Reading side-chain swaps in a minibinder against a putative zinc-finger protein

The surface this binder covers is mostly helical, with tyrosines and threonines lying between a leucine at one end and an isoleucine and a pair of cysteines at the other. It belongs to a putative zinc-finger domain-containing protein from Bacteria candidate phyla.

Target sequence: MTPKSLTCQAVIELLLEYLEESLTPEALEAFERHLEGCPACVAYLNTYKKTRELTGEVSRVPMPDEMKARLRAFLLERLARGV

Starting binder, 94 residues: SAMMAMRRMQRILAIAPAMMASIILNKGPDEKEEAEEELKEVVEASLRQVEDIYEEYKDKAGGEAERMRKLYEAIMENLENMYEAALAIVRARN

Co-folded model of the target and the binder:
């Protein structure tokens, strides 16, 4: 079984991929499970959505690519191993 | 121009998520007070910069004045909400 939830940090790293609907099904399930239990991450996601709405360009200023890649790889490895 | 002012305010808002995310990701639970201070510095600088732009142009906006004011208010509100959410995340990491 994959990890039951992500950390807040992992969720923040994956916000753009969530909004762009590019998460794997396993990562999406873990992401949404975390949101069910973390009002702070929900609030942060909502401000990120509003940022995209107000600027039209917020999606072009993402988290640094290497940071995104490291957290994505870490998550995918744990999902594959069931941890 | 009002269009230029609105774009400048928008760029400040567009950068803020990356700056706050960087603080959250690079400060561990043992650095909570430092993370909170850095988050506060980022949001206060962002709010000040947006306010300075708005105050400079509000009387020069002509027919765009209402649009610029609404954008300014929405940006200020979103920056404050973003700070509050980031602060809650830092405080909850234990």

The binder meets this surface with helices 1 and 3. Each candidate makes one or more swaps in the parent, the best design so far. All structures and outcomes here come from computational prediction and scoring of the interface, not from measurement.

1. Problem: What happens with A92Q, near the end of binder helix 3? Solution: The swap is predicted to strengthen binding. Alanine has no steady target contact, whereas the longer glutamine grazes target C8, C38 and A40. The extra reach may help, though the pose also shifts, leaving the cause uncertain. Q92 is carried forward.

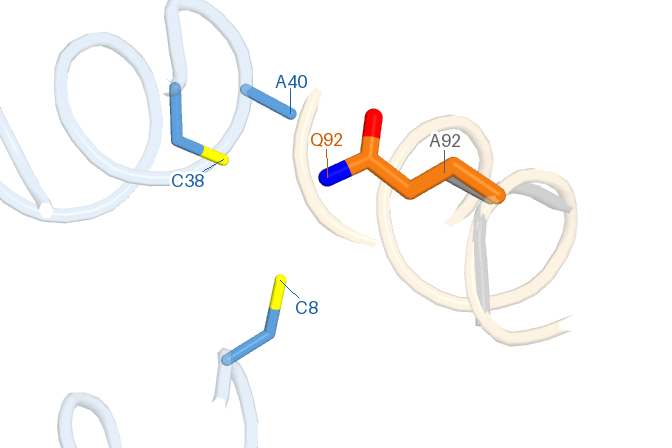
A92Q near target C8, C38 and A40, with the old binder laid onto the new pose, the old side chain gray, the new one orange and target residues blue. In every panel, a dashed line is a polar contact in that particular model; the description keeps to bonds found in a majority of the models.

2. Problem: How does R7Y in helix 1 fare? Solution: It is about level with the parent by the score. Arginine makes no steady contact, and tyrosine rests against target V58 and M67, but binder L71 loses target L54. Gain and loss may cancel, and the parent stays.

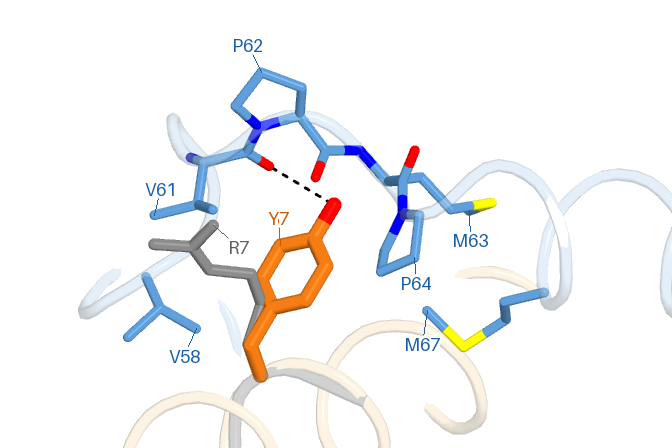
R7Y near target V58, M63 and M67, with the old binder laid onto the new pose.

3. Problem: What does L13S do in helix 1? Solution: This candidate is predicted to bind far worse. Leucine lies against target T51 and L54, while serine only brushes target T51 and T55. A small polar group probably cannot replace that hydrophobic packing, so binder L13 remains.

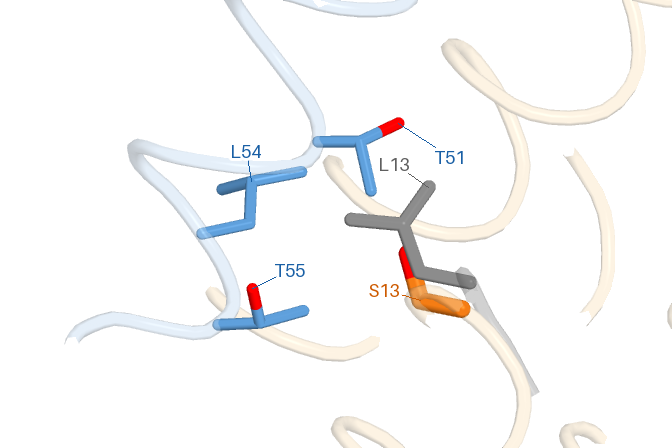
L13S beside target T51, L54 and T55.

4. Problem: What follows from pairing I89S in helix 3 with R93A in the loop after it? Solution: The pair is computed to be highly unfavorable and is dropped. In the parent, I89 nestles among target C8, I12, A40, C41 and Y44, and R93 meets target Q9. The candidate cannot be placed reliably. Lost hydrophobic packing is a plausible cause, but the two swaps are not separated.

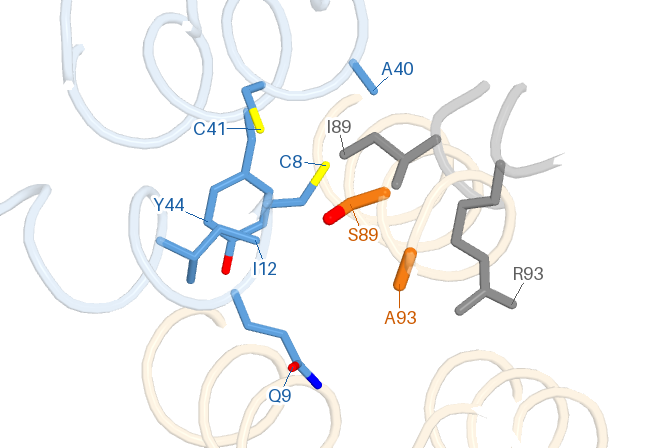
I89S and R93A with target C8, Q9, I12, A40, C41 and Y44.

5. Problem: What is the effect of P17Q, within helix 1? Solution: It is predicted to strengthen binding greatly. Glutamine keeps proline's backbone hydrogen bond to target Y44 and its packing against target Y48 and T51, and adds hydrogen bonds to target Y44, T47 and T51. An amide both donates and accepts, which probably suits this hydroxyl-rich patch. Q17 joins the parent.

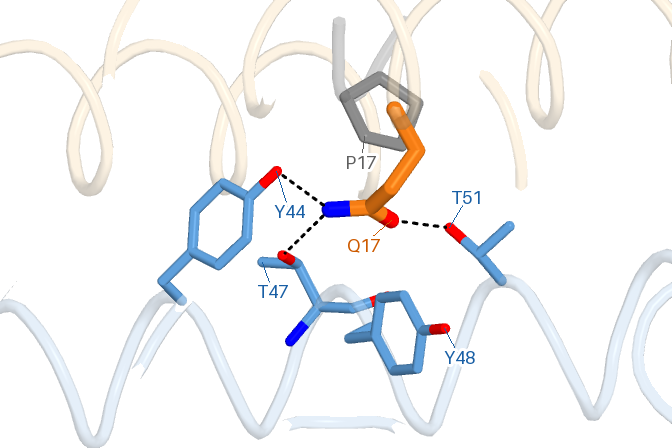
P17Q among target Y44, T47, Y48 and T51.

6. Problem: How does E41M in helix 2 compare? Solution: Predicted binding is essentially unchanged. Neither glutamate nor methionine makes a steady contact with the target here, and the swap is not kept.

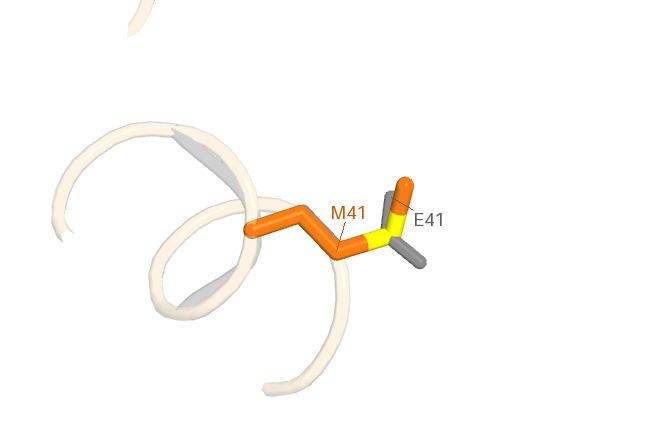
E41M, with the old binder laid onto the new pose and no target residue close enough to draw.

7. Problem: What happens when Q17F puts an aromatic ring in helix 1? Solution: The candidate is a far poorer predicted binder. Phenylalanine keeps the backbone hydrogen bond to target Y44 and leans on target Y44 and Y48, but glutamine's side-chain hydrogen bonds vanish. The pose shifts and binder M82 gains contact with target Y44, yet packing apparently cannot replace those bonds. Q17 stays.

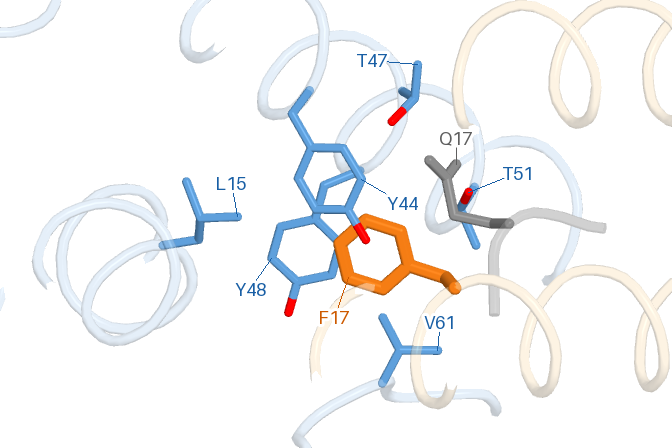
Q17F with target Y44, T47, Y48 and T51.

8. Problem: And Q17K, which puts a positive charge there? Solution: It is far inferior by the score and is set aside. Lysine still lies against target Y48 and T51 but makes none of glutamine's hydrogen bonds. In the shifted pose, binder Q92 gains target C8 and binder L71 loses target L54. Length and polarity alone seem insufficient, perhaps because charged lysine cannot accept a hydrogen bond.

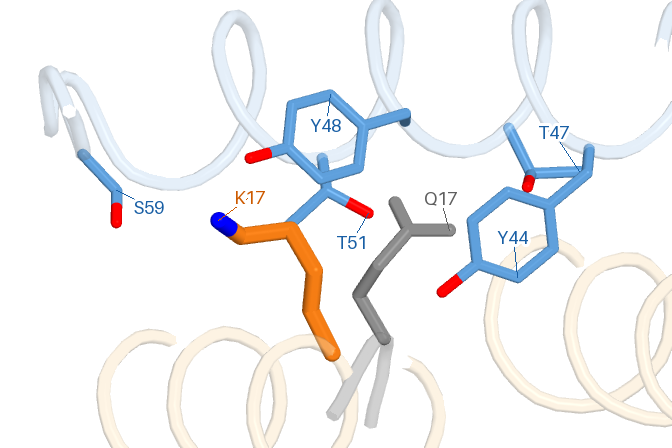
Q17K with target Y44, T47, Y48, T51 and S59.

9. Problem: What do A21V in helix 1 and R93M in the terminal loop do together? Solution: The candidate is predicted to bind better. Alanine's backbone hydrogen bond to target Y44 gives way to valine packing against target I12 and Y44, and binder position 93 moves from target C8 to Q9. Elsewhere, binder K27 gains a backbone hydrogen bond to target Q9, binder M82 meets target Y44, and binder Q92 takes over target C8 from binder I89. Fuller nonpolar packing may explain the gain, though neither swap can be credited alone. Both are carried forward.

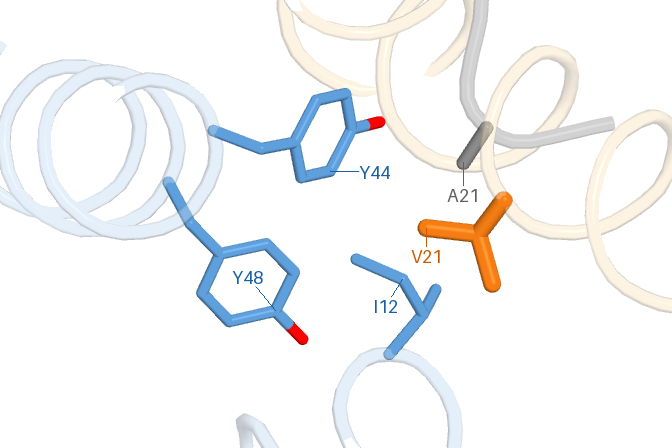
A21V beside target I12, Y44 and Y48.

10. Problem: How does I89H in helix 3 fare? Solution: It is predicted to weaken binding sharply. Isoleucine fits against target I12, A40, C41 and Y44, while the histidine candidate yields no trustworthy pose. A flat, polar ring probably suits this largely nonpolar site poorly. I89 stays.

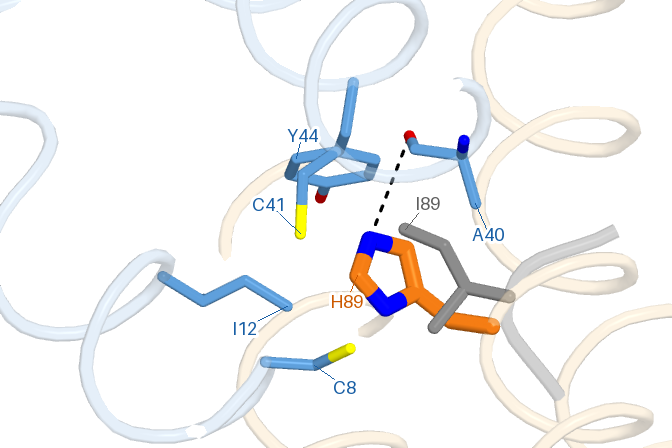
I89H with target C8, I12, A40, C41 and Y44.

11. Problem: What about I89Y at the same position? Solution: This is a much poorer predicted binder and is not kept. Its placement is too uncertain to read contacts from, but tyrosine may be too bulky for the space isoleucine fills by target I12 and Y44.

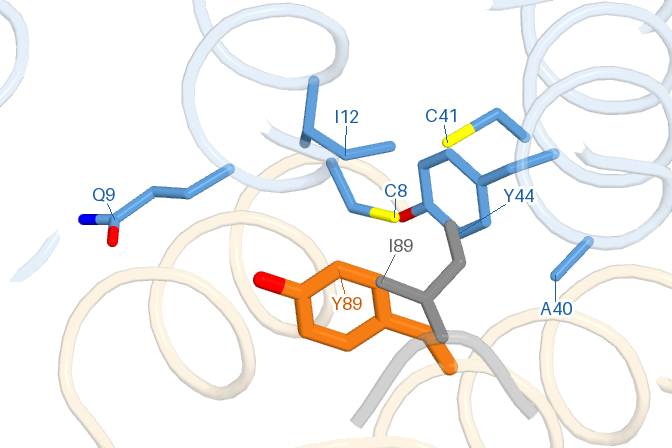
I89Y with target C8, Q9, I12, A40, C41 and Y44.

12. Problem: What does I75R do in helix 3? Solution: It is computed to be unfavorable. Both side chains only skim target L54, but the pose moves. Binder Q10 trades its hydrogen bond to the target L54 backbone for bonds to the target T51 backbone and T55, and now packs against L54. Binder L13 loses target L54, and binder I24 loses target Y44. The cost appears indirect, and I75 remains.

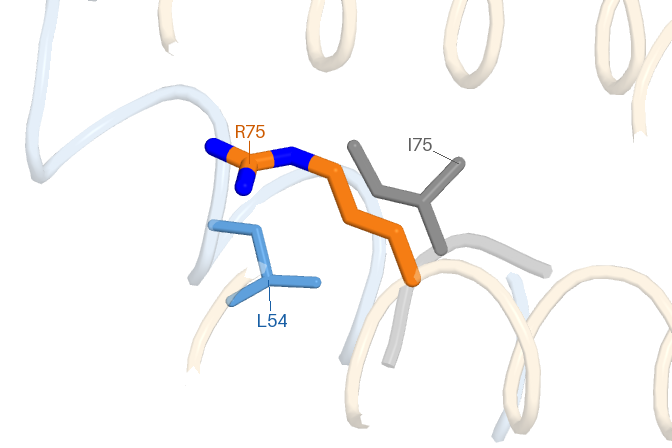
I75R beside target L54.

13. Problem: What comes of Q49M in helix 2? Solution: It is computed to be roughly neutral. Glutamine just reaches target L79, while methionine settles against target F74 and L75. The contacts do not explain why this packing brings no gain. The parent stands.

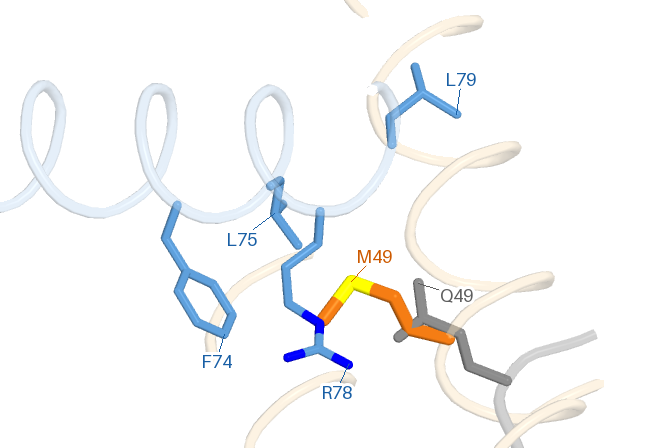
Q49M near target F74, L75, R78 and L79.

14. Problem: What if R7S shortens a side chain in helix 1? Solution: The candidate is predicted to bind about as well as the parent. Neither residue holds a steady target contact, so the charge seems to matter little. R7 is retained.

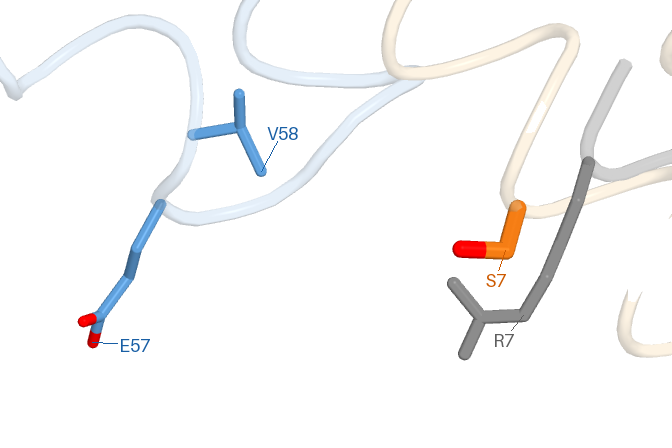
R7S near target E57 and V58.

15. Problem: How do I15T in helix 1 and M82I in helix 3 fare together? Solution: They roughly tie with the parent by the score. Threonine gives up isoleucine's contact with target L75, while binder I82 covers target Y44 and T47 as methionine does. Binder M20 gains contact with target Y44, possibly offsetting the loss. Neither swap is kept.

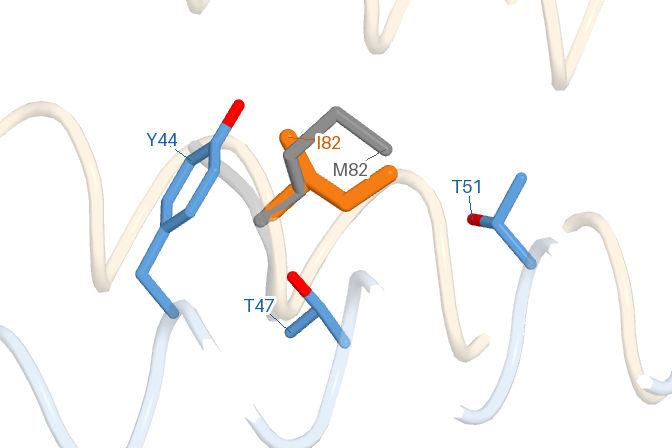
M82I beside target Y44, T47 and T51.

16. Problem: What does I89M, an exchange of nonpolar side chains, do in helix 3? Solution: It is predicted to weaken binding. Methionine keeps isoleucine's contacts with target I12, A40, C41 and Y44 and adds target C8, so contacts alone do not explain the result. The branched, less flexible isoleucine may fit at a lower cost in lost motion, and it stays.

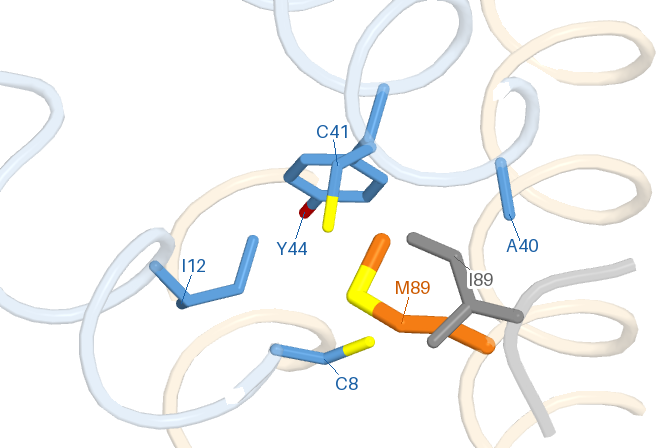
I89M among target C8, I12, A40, C41 and Y44.

17. Problem: How does I89W compare? Solution: It is far inferior to the parent by the score and is dropped. No dependable pose emerges. Tryptophan probably overfills the space that isoleucine occupies among target I12, A40, C41 and Y44.

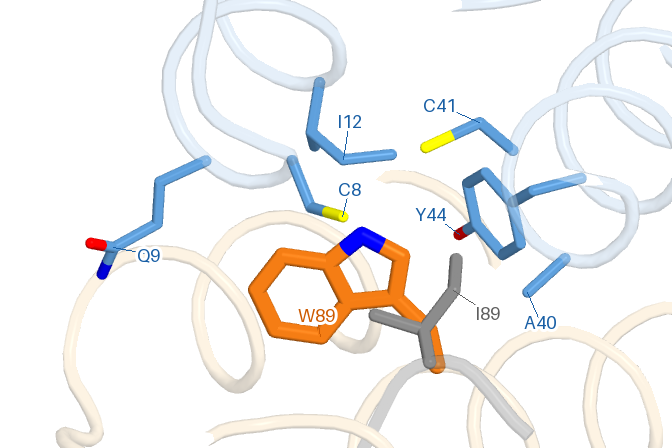
I89W with target C8, Q9, I12, A40, C41 and Y44.

18. Problem: What happens one position earlier in helix 3, with A88I? Solution: Predicted binding hardly changes. Alanine's light touch on target A40 becomes fuller packing with isoleucine, but that contact apparently adds little. A88 remains.

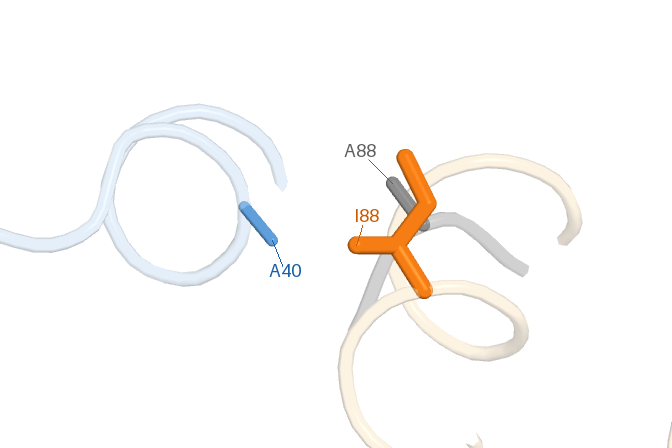
A88I beside target A40.

19. Problem: What is the joint effect of E41D and A45I in helix 2? Solution: The pair is computed to be about neutral and is not adopted. Binder position 41 has no steady target contact with either acid, and isoleucine at 45 loses alanine's contact with target L79. That contact may therefore contribute little.

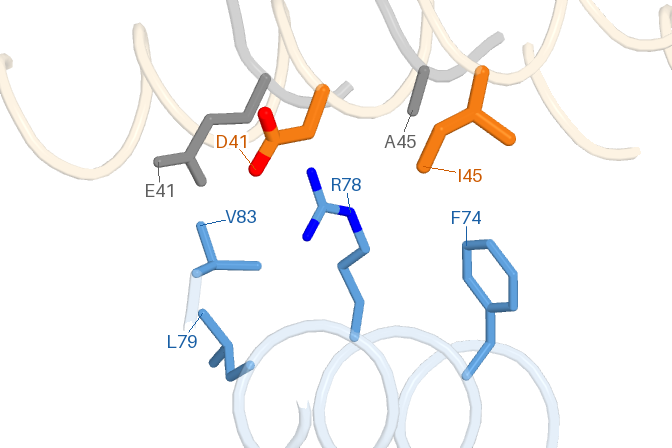
A45I and E41D with target F74, R78, L79 and V83.

The best design is candidate 9, which carries P17Q, A21V, A92Q and R93M. It is a far better predicted binder than the start, and its interface is modelled with confidence.

Final sequence: SAMMAMRRMQRILAIAQAMMVSIILNKGPDEKEEAEEELKEVVEASLRQVEDIYEEYKDKAGGEAERMRKLYEAIMENLENMYEAALAIVRQMN

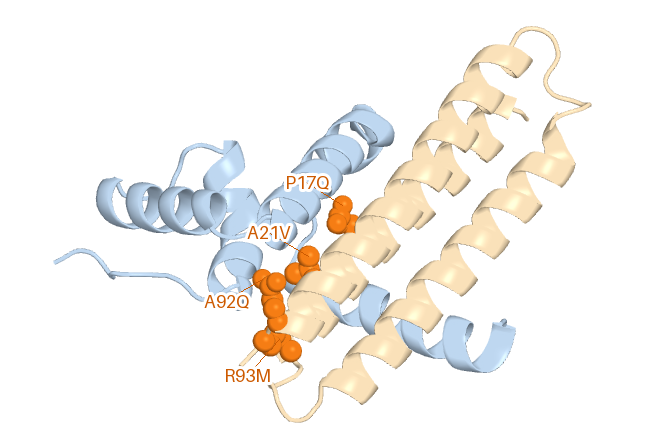
The whole final complex, with the target pale blue, the binder pale orange and the side chains that differ from the start as orange spheres.

The predictions favor a polar center flanked by close nonpolar packing. At binder position 17 they prefer glutamine, which hydrogen-bonds to target Y44 and T51 in the final model, well above proline, phenylalanine or lysine. On one flank they favor leucine at 13, against target T51, L54 and T55. On the other they favor isoleucine at 89, against target I12, A40, C41 and Y44. Glutamine at 92, and valine at 21 together with methionine at 93, extend that flank. Binder Q10 and N78 also supply modelled hydrogen bonds, though no swap tests them.

The predictions disfavor serine at binder position 13, arginine at 75, and rings at 89, where even methionine carries a cost. The swaps tried at 7, at 88 and along helix 2 leave predicted binding about the same, even when they add packing. On this target, the models reward side chains that match the shape and hydrogen bonding of the surface around Y44 and T51 more than extra contact at its edges.